Side-chain substitutions in an antibody against a DUF3303 domain protein

This site on a DUF3303 domain-containing protein from Chloroflexota mixes acidic and basic side chains with aromatic ones across strands, loops and a stretch of helix. A binder has to cover nonpolar surface while compensating the charged groups that it takes out of water. The binder here is an antibody Fv. All structures and changes in binding are computed from modelled interfaces, and none is measured.

Target sequence: MLFISKYKVNTEFMRDCVSRFVNQDPAAEFPEGLNLVGRWHAAGDTWGVIITETDNASLITEWAMKWSDVCEISTVPALDDEGIGPVAHAWVQTLN

Starting design: VH: QVQLVQSGSELKKPGASVKVSCKASEYTFTIKTINWVKQAPGQGFEWMGWIGVSSGETTYAQGFTGRFVFSLDTSVSTAYLQISSLKAEDTATYYCANLTLKGFLYWGQGTTVTVSS VL: DVVMTQTPPSLPVNPGEPASISCRSSQSLENMFGKQDLHWYLQKPGQSPQLLIYKASNRESGVPDRFSGSGSGTDFTLKISWVEAEDVGVYFCSQDHEDPKTFGGGTKLEIK

Predicted structure:
């Protein structure tokens, strides 16, 4: 199952957050079973978007808690085009 | 559990200096910033700025950029507010507070500085 | 600067009655997640302030469920559904949406 996580680093925590990010072991950031699909940082701002995949939502909480002292994170389930297509097709049929 | 313990109240003359301390308890692993807040007698709270615990970076609110200095001694988990060239208008209770994503979660008990001739 | 206007400045109530305190900001306190960067504190007599409600509506641990917060954007309310003697003190809101951090002028809650 795919997930969209948004994050924002507040001004007071920016140095601590960035230092942790650059000094961490990249291989250890995500718990086993939580796969990074992609991560995008807003250019010129302190927020970003992270796409992950897992069948165990508790892993998202485990990951997010490592950062909850320095940034605000919000996560929702997500669908790609393959996932949303059948739903979208069905909905269009109800318009007739 | 975090506790912030401030130094005792002080009576000062105009032109003197004062250094208020704010000591964090030994369970302070989550403290990222110490903010300073002024409460003049009969008035509300005024945010003075903050100091980053790990970086030592300071930010001062407008109006507190001159005679006010934040500092740290990390060896004793203590933040300081120093006010130089004291004026009568500096008479206030000064609080240290820990800002978190929930707002100001932990507050010191306050230190009253009285400036009188 | 974000101006925080708090009313009433004084709130005498009988024990067991409800109480309501208003806080208005000069600009929206809504962040990019749709949460409100508005917090409520109580300063009991002779004590330091304590956090009651964070992000407009979330009760801090140990705060009785008779306290509730609501509102969004620029208008916020703290409600006490049932006032008890231990609730006496000064209530104030704060915003940490942007610098400088600013506070409401306070509401002194007293028992009649």
């Amino acid at each position: 199952m795919l997930f969209i996580s948004k994050y924002k680093v507040n001004t007071e925590f920016m140095r601590d957050c960035v230092s942790r990010f650059v000094n961490q072991d990249p291989a250890a950031e995500f718990p086993e079973g939580l796969n990074l699909v992609g991560r995008w940082h807003a250019a010129g701002d302190t927020w970003g978007v992270i796409i992950t995949e897992t069948d165990n939502a508790s892993l998202i909480t485990e990951w997010a808690m490592k950062w909850s002292d320095v940034c605000e994170i919000s996560t929702v389930p997500a669908l790609d085009d393959e996932g949303i297509g059948p739903v979208a097709h069905a909905w269009v049929q109800t318009l007739n | 559990q975090v506790q912030l313990v401030q130094s005792g109240s002080e009576l000062k003359k105009p032109g003197a200096s004062v250094k208020v301390s704010c000591k964090a308890s030994e369970y302070t692993f989550t403290i990222k910033t110490i903010n300073w807040v002024k409460q003049a007698p009969g008035q509300g709270f005024e945010w003075m700025g903050w100091i980053g615990v790990s970086s030592g970076e300071t930010t001062y609110a407008q109006g507190f950029t001159g005679r006010f200095v934040f500092s740290l001694d990390t060896s004793v988990s203590t933040a300081y507010l120093q006010i130089s060239s004291l004026k009568a208008e500096d008479t206030a209770t000064y609080y240290c507070a820990n800002l978190t994503l929930k707002g100001f979660l932990y507050w010191g008990q306050g230190t009253t500085v009285t400036v009188s001739s | 600067d974000v101006v925080m206007t708090q009313t009433p400045p004084s709130l005498p109530v009988n024990p067991g009655e409800p109480a309501s305190i208003s806080c208005r900001s000069s600009q929206s306190l809504e962040n990019m997640f749709g949460k409100q960067d508005l917090h409520w504190y109580l300063q009991k007599p002779g004590q330091s302030p304590q956090l009651l409600i964070y992000k407009a509506s979330n009760r801090e641990s140990g705060v009785p469920d008779r306290f509730s917060g609501s509102g969004s954007g620029t208008d916020f309310t703290l409600k006490i559904s049932w006032v008890e003697a231990e609730d006496v003190g000064v209530y104030f809101c704060s915003q940490d949406h942007e610098d400088p951090k600013t506070f409401g002028g306070g509401t002194k809650l007293e028992i009649k």

Numbering runs sequentially along each chain, not by an antibody scheme, and antibody residues are marked heavy or light. In the starting model, the heavy chain faces target E12, F13, R15, D16 and D69, while light CDR-L1 lies against the strands carrying target K6, K8, W47 and E72. Each variant is made from the running best, initially the starting design, and compared with it.

Variant 1, light F33Y, is predicted to diminish binding sharply. The original phenylalanine in CDR-L1 rests against target K6, Y7, K8, E72 and S74. Tyrosine adds only a hydroxyl, which may be crowded or lack a polar partner there, but the variant has no reliable modelled complex in which to check this.

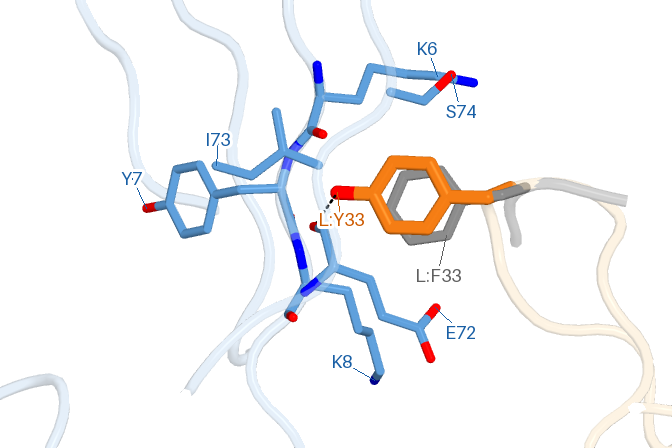
Light F33Y beside target K6, Y7, K8, E72 and S74, with the old side chain in gray, the new one in orange and target residues in blue. Here and below, any dashes link polar atoms that lie close in one sampled model; the text goes by what most predictions agree on, which may be fewer bonds.

Variant 2 combines heavy S54Y/L101T and is predicted to diminish binding greatly. Heavy S54 in CDR-H2 hydrogen-bonds to target D16, and heavy L101 in CDR-H3 lies against target F13 and C71. The new side chains cannot be placed with confidence. Added bulk at the first position or lost hydrophobic surface at the second could be responsible.

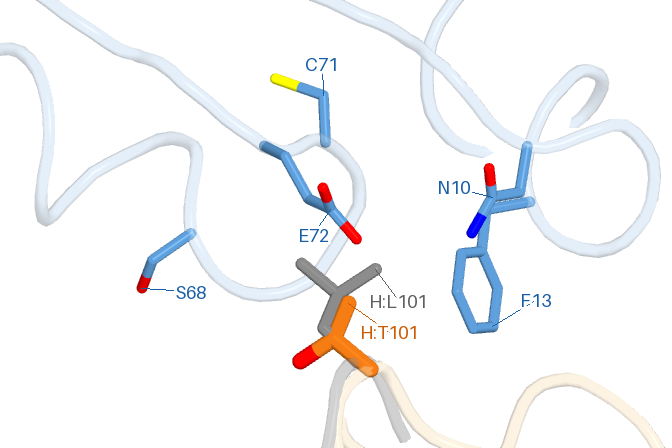
Heavy L101T near target N10, F13, S68, C71 and E72.

In variant 3, heavy S54Y with light D99F is predicted to diminish binding strongly. Light D99 in CDR-L3 sits close to target E12, so removing its charge might relieve repulsion. The pair also replaces the serine that bonds to target D16, however, and introduces two large rings. The resulting geometry is uncertain, and the effects cannot be separated.

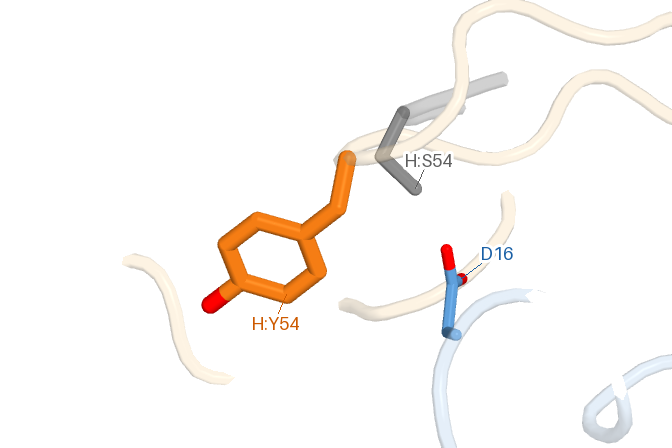
Heavy S54Y next to target D16.

Variant 4, heavy T33V with light N31K, is predicted to diminish binding. Heavy T33 in CDR-H1 touches target E12, and light N31 in CDR-L1 hydrogen-bonds to target E72. Valine keeps threonine's shape but lacks its hydroxyl. Lysine could in principle pair with target E72, though it may be too long, and no dependable structure emerges to show such a pairing.

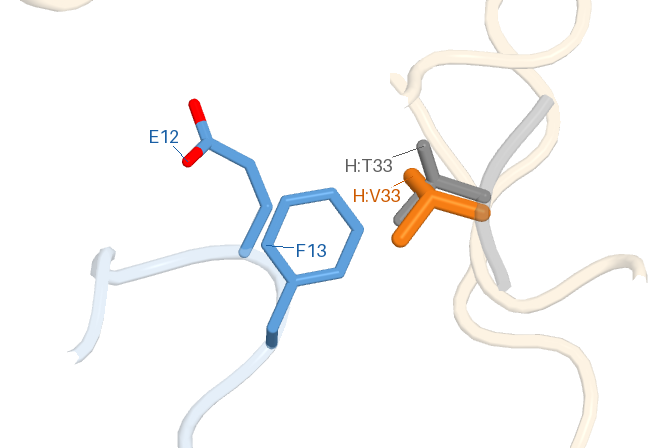
Heavy T33V alongside target E12 and F13.

Heavy T33R/S55Y, variant 5, is predicted to diminish binding severely. The original small residues meet target E12 and R15, respectively. Although arginine complements glutamate in charge, both replacements need much more room. Crowding is plausible, but the model does not settle on a bound arrangement.

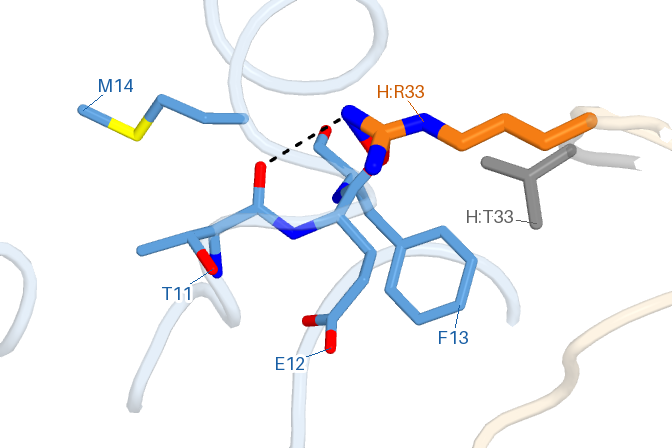
Heavy T33R with target T11, E12, F13 and M14.

Variant 6, heavy T100A, is predicted to leave binding about the same. This CDR-H3 residue only grazes target F13, whether as threonine or alanine, which suggests that its side chain contributes little. The starting design remains the running best.

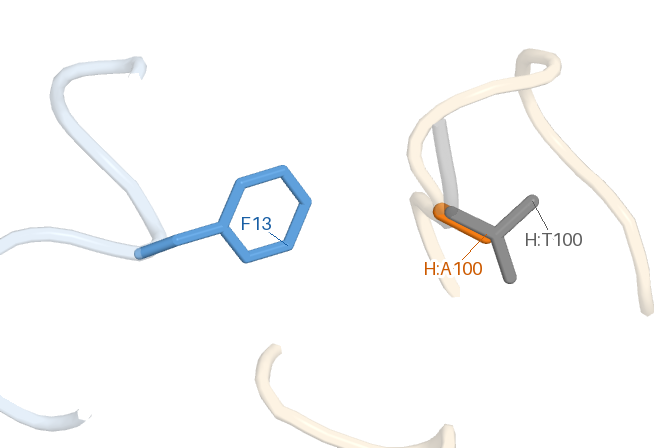
Heavy T100A near target F13.

For variant 7, light F33G is predicted to diminish binding sharply. Glycine removes the whole side chain that covers the target strands around Y7 and E72, and it loosens the loop backbone. No trustworthy complex results. Together with the tyrosine variant, this suggests that the position needs nonpolar bulk of a particular shape.

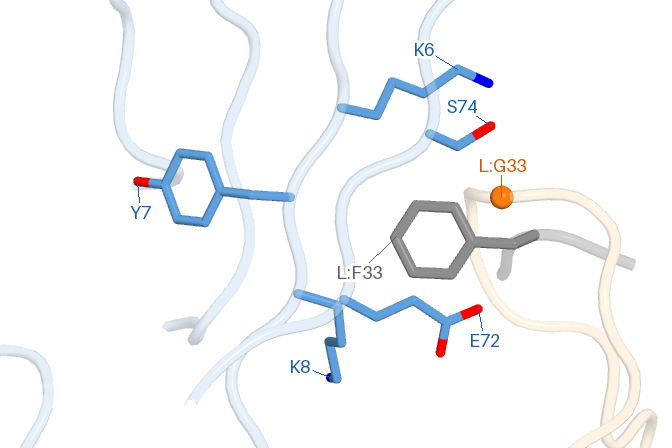
Light F33G facing target K6, Y7, K8, E72 and S74.

Variant 8 pairs heavy K32T with light K35V and is predicted to diminish binding greatly. Heavy K32 in CDR-H1 lies along target F13 and D16 and forms a salt bridge with target D69, despite the nearby positive charge of target R20. Light K35 only brushes target E72. Shortening heavy K32 seems the likelier cause, but it is not tested alone and the new contacts are unresolved.

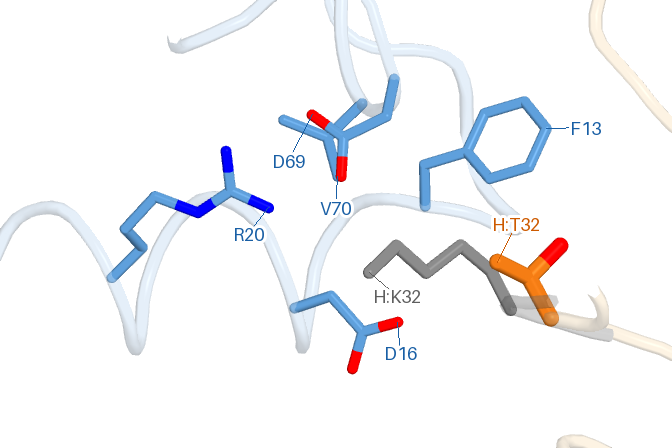
Heavy K32T among target F13, D16, R20, D69 and V70.

Variant 9, heavy F29S/K102R, is predicted to boost binding. Neither original residue has a persistent target contact. Afterward, heavy S29 in CDR-H1 just reaches target D69, while heavy R102 in CDR-H3 still has no lasting partner. These contacts do not explain the gain, although an effect on loop shape is possible. Both substitutions enter the running best.

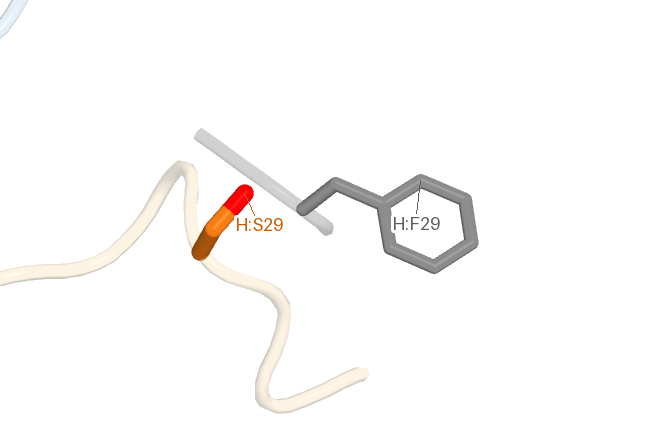
Heavy F29S, with no target residue close enough to be drawn.

In variant 10, heavy K32Y with light M32F leaves predicted binding essentially unchanged. The tyrosine gives up the salt bridge to target D69 but hydrogen-bonds to both D69 and R20, keeps the packing against target F13 and D16, and reaches target V70. Light F32 covers target K6, K8 and W47, as the methionine does. Lost attraction and relieved repulsion may balance, or the substitutions may offset each other. Neither is kept.

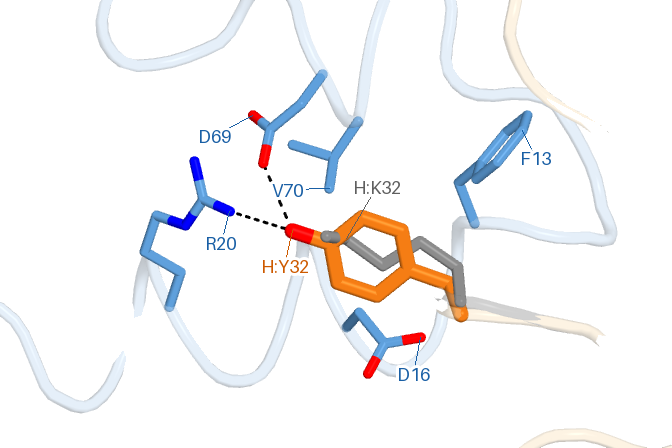
Heavy K32Y with target F13, D16, R20, D69 and V70.

Heavy T33P/S54V, variant 11, is predicted to diminish binding strongly. It removes the hydroxyls beside target E12 and D16, including the one that bonds to D16. Proline also restricts the backbone and could distort CDR-H1. With no credible placement of the variant, either substitution could account for the loss.

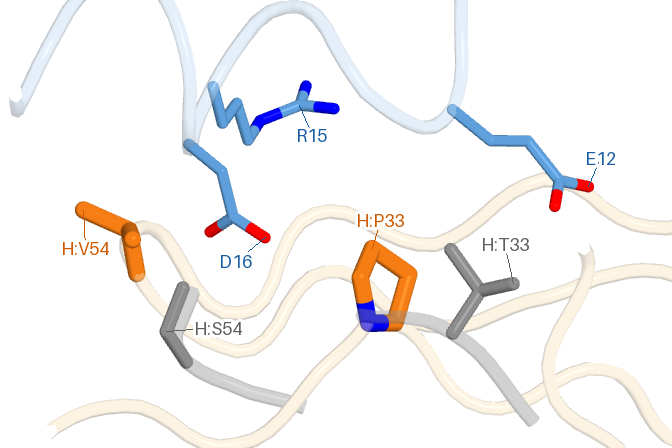
Heavy T33P/S54V near target E12, R15 and D16.

Variant 12, heavy L99R with light D99S, is predicted to boost binding. In CDR-H3, arginine keeps leucine's packing against target E12 and adds a salt bridge to it. Light S99 makes no stable contact, but the negative charge near that same glutamate is gone. Heavy T33 also gains contact with target F13, and heavy L101 with target N10. Better electrostatics around target E12 is a reasonable inference for the pair, and both substitutions are carried forward.

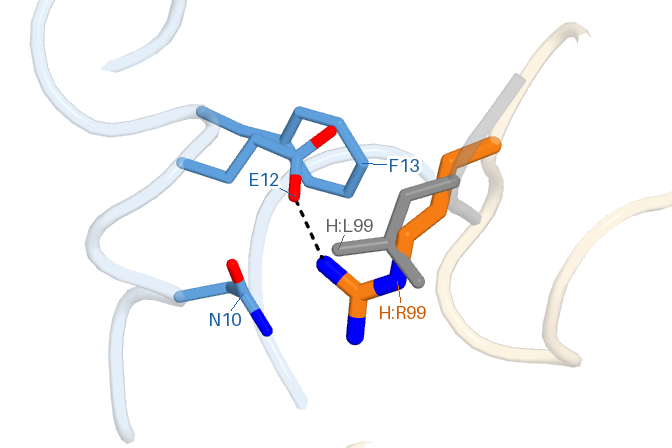
Heavy L99R beside target N10, E12 and F13.

Variant 13 joins heavy E57N with light F33V and is predicted to diminish binding severely. Neutral asparagine cannot keep the salt bridge between heavy E57 in CDR-H2 and target R15. Valine is nonpolar but probably too small to cover the strand surface beneath light F33. The modelled complex is too uncertain to apportion the loss.

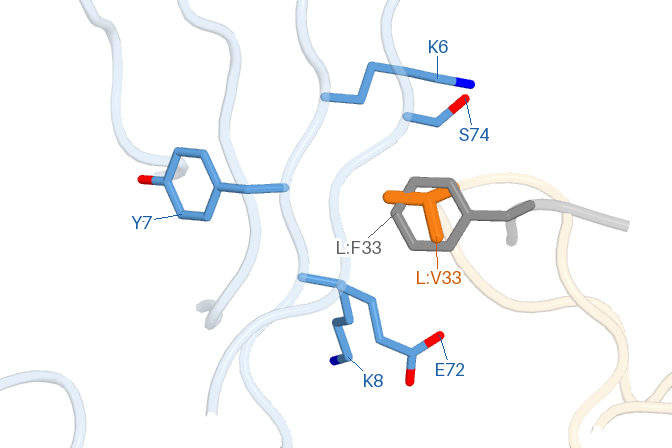
Light F33V opposite target K6, Y7, K8, E72 and S74.

Heavy R99Y alone, variant 14, is predicted to boost binding. The salt bridge to target E12 disappears, but tyrosine lies against both E12 and F13, and heavy W50 gains a hydrogen bond to E12. Broader packing with neutral hydrogen bonding appears to suit this spot better than the ion pair, perhaps because burying arginine is costly. Heavy Y99 replaces arginine in the running best, and light S99 stays.

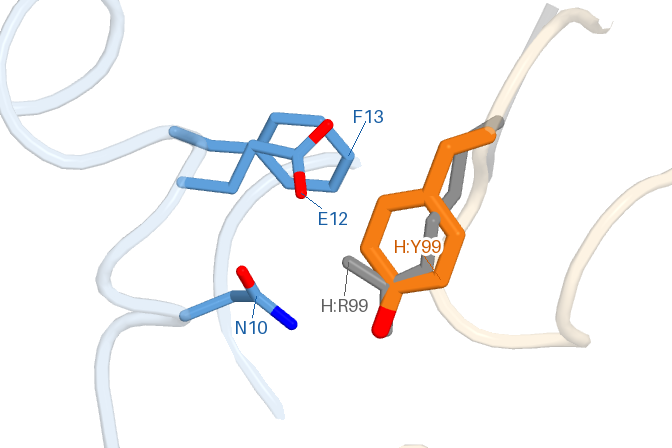
Heavy R99Y beside target N10, E12 and F13.

Variant 15, light N31Y, is predicted to diminish binding sharply. The tyrosine touches target K8 and E72 but gives up asparagine's hydrogen bond to E72. Its neighbours change too: light M32 loses target W47 and picks up E72, while light F33 loses target Y7 and K8. The larger ring seems to make its own contacts by displacing the rest of CDR-L1.

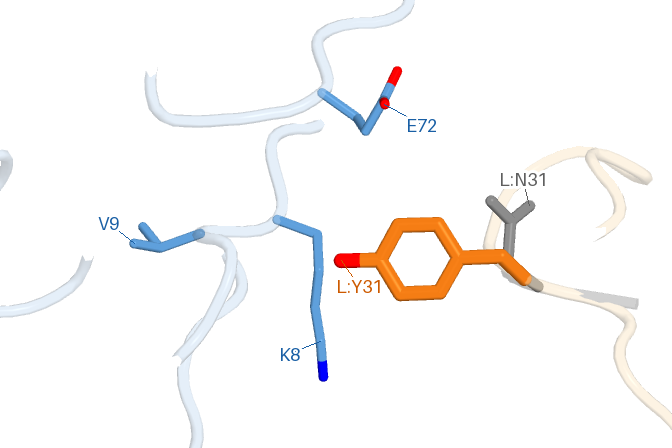
Light N31Y near target K8, V9 and E72.

In variant 16, heavy T33W/E57Q is predicted to diminish binding greatly. In the running best, heavy T33 hydrogen-bonds to target E12 and fits against E12 and F13, a space that tryptophan probably overfills. Glutamine keeps the length of heavy E57 but loses the charge that pairs with target R15. No reliable structure is available to distinguish these explanations.

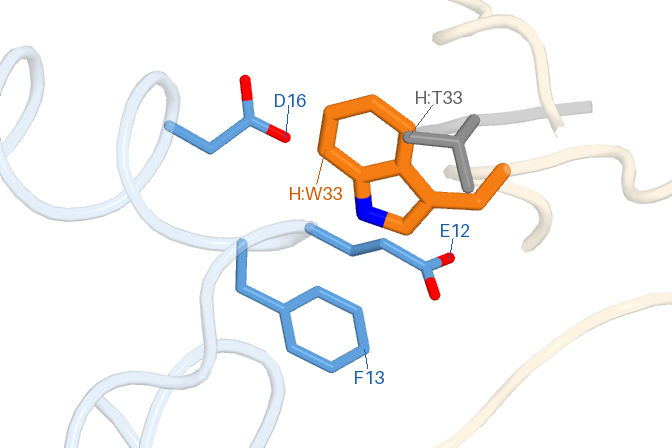
Heavy T33W with target E12, F13 and D16.

Variant 17, heavy W50K, is predicted to diminish binding. This CDR-H2 position still touches target E12, with a salt bridge replacing tryptophan's hydrogen bond. Heavy S55 gains contact with target R15, while heavy T33 loses target F13. As at heavy position 99, an aromatic residue fares better than a cation, possibly because a rigid ring better supports the surrounding packing.

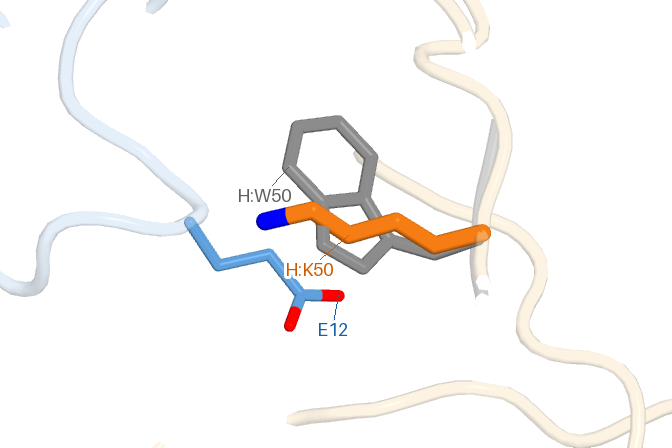
Heavy W50K next to target E12.

Variant 18, heavy T33G with light F33Q, is predicted to diminish binding strongly. Glycine removes the side chain that engages target E12 and F13, and glutamine puts a flexible polar group in place of the ring on the target strands. The bound geometry is unresolved, and both patches may suffer. The running best is unchanged.

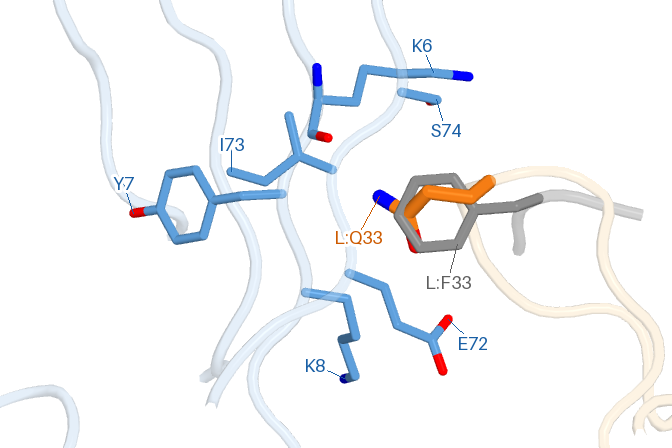
Light F33Q facing target K6, Y7, K8, E72 and S74.

The best design overall is variant 14, which differs from the start by heavy F29S/L99Y/K102R and light D99S. Together these substitutions are predicted to boost binding greatly, and the interface is modelled with moderate confidence.

Final design: VH: QVQLVQSGSELKKPGASVKVSCKASEYTSTIKTINWVKQAPGQGFEWMGWIGVSSGETTYAQGFTGRFVFSLDTSVSTAYLQISSLKAEDTATYYCANYTLRGFLYWGQGTTVTVSS VL: DVVMTQTPPSLPVNPGEPASISCRSSQSLENMFGKQDLHWYLQKPGQSPQLLIYKASNRESGVPDRFSGSGSGTDFTLKISWVEAEDVGVYFCSQDHESPKTFGGGTKLEIK

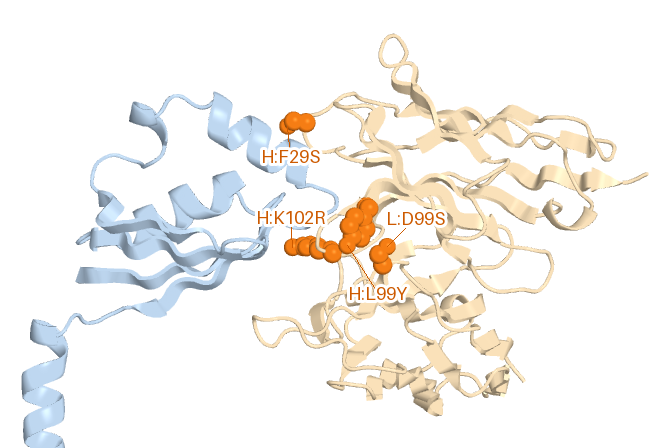
The whole final complex, with the target in pale blue, the binder in pale orange and side chains that differ from the start as orange spheres.

The predictions favor a binder that surrounds target E12 and F13 with close packing and hydrogen bonds. Heavy Y99 and W50 supply aromatic surface, and each outperforms the positively charged alternative tried. Heavy T33, N35 and W50 hydrogen-bond to the glutamate, while light K101 supplies a countercharge. A small neutral residue at light position 99 fits this picture, although its benefit is not isolated. Small, polar heavy T33 and hydrophobic heavy L101 look worth keeping, with the caveat that they are only ever replaced alongside another substitution.

On the target strands, the predictions favor phenylalanine at light position 33, where even an added hydroxyl is poorly tolerated, and a compact hydrogen-bonding residue at light position 31. Light M32 covers target K8 and W47, and light K55 pairs with target E72. Elsewhere, acidic heavy E57 complements target R15, and heavy position 32 appears to want a side chain long and polar enough to engage target D69, either lysine or tyrosine. Both of those readings rest on paired substitutions, as does the unexplained gain from heavy S29 and R102.

The models argue against shrinking light F33 or making it polar, putting bulky groups where small residues already hydrogen-bond to the target's acids, and trading aromatic packing for another salt bridge to target E12.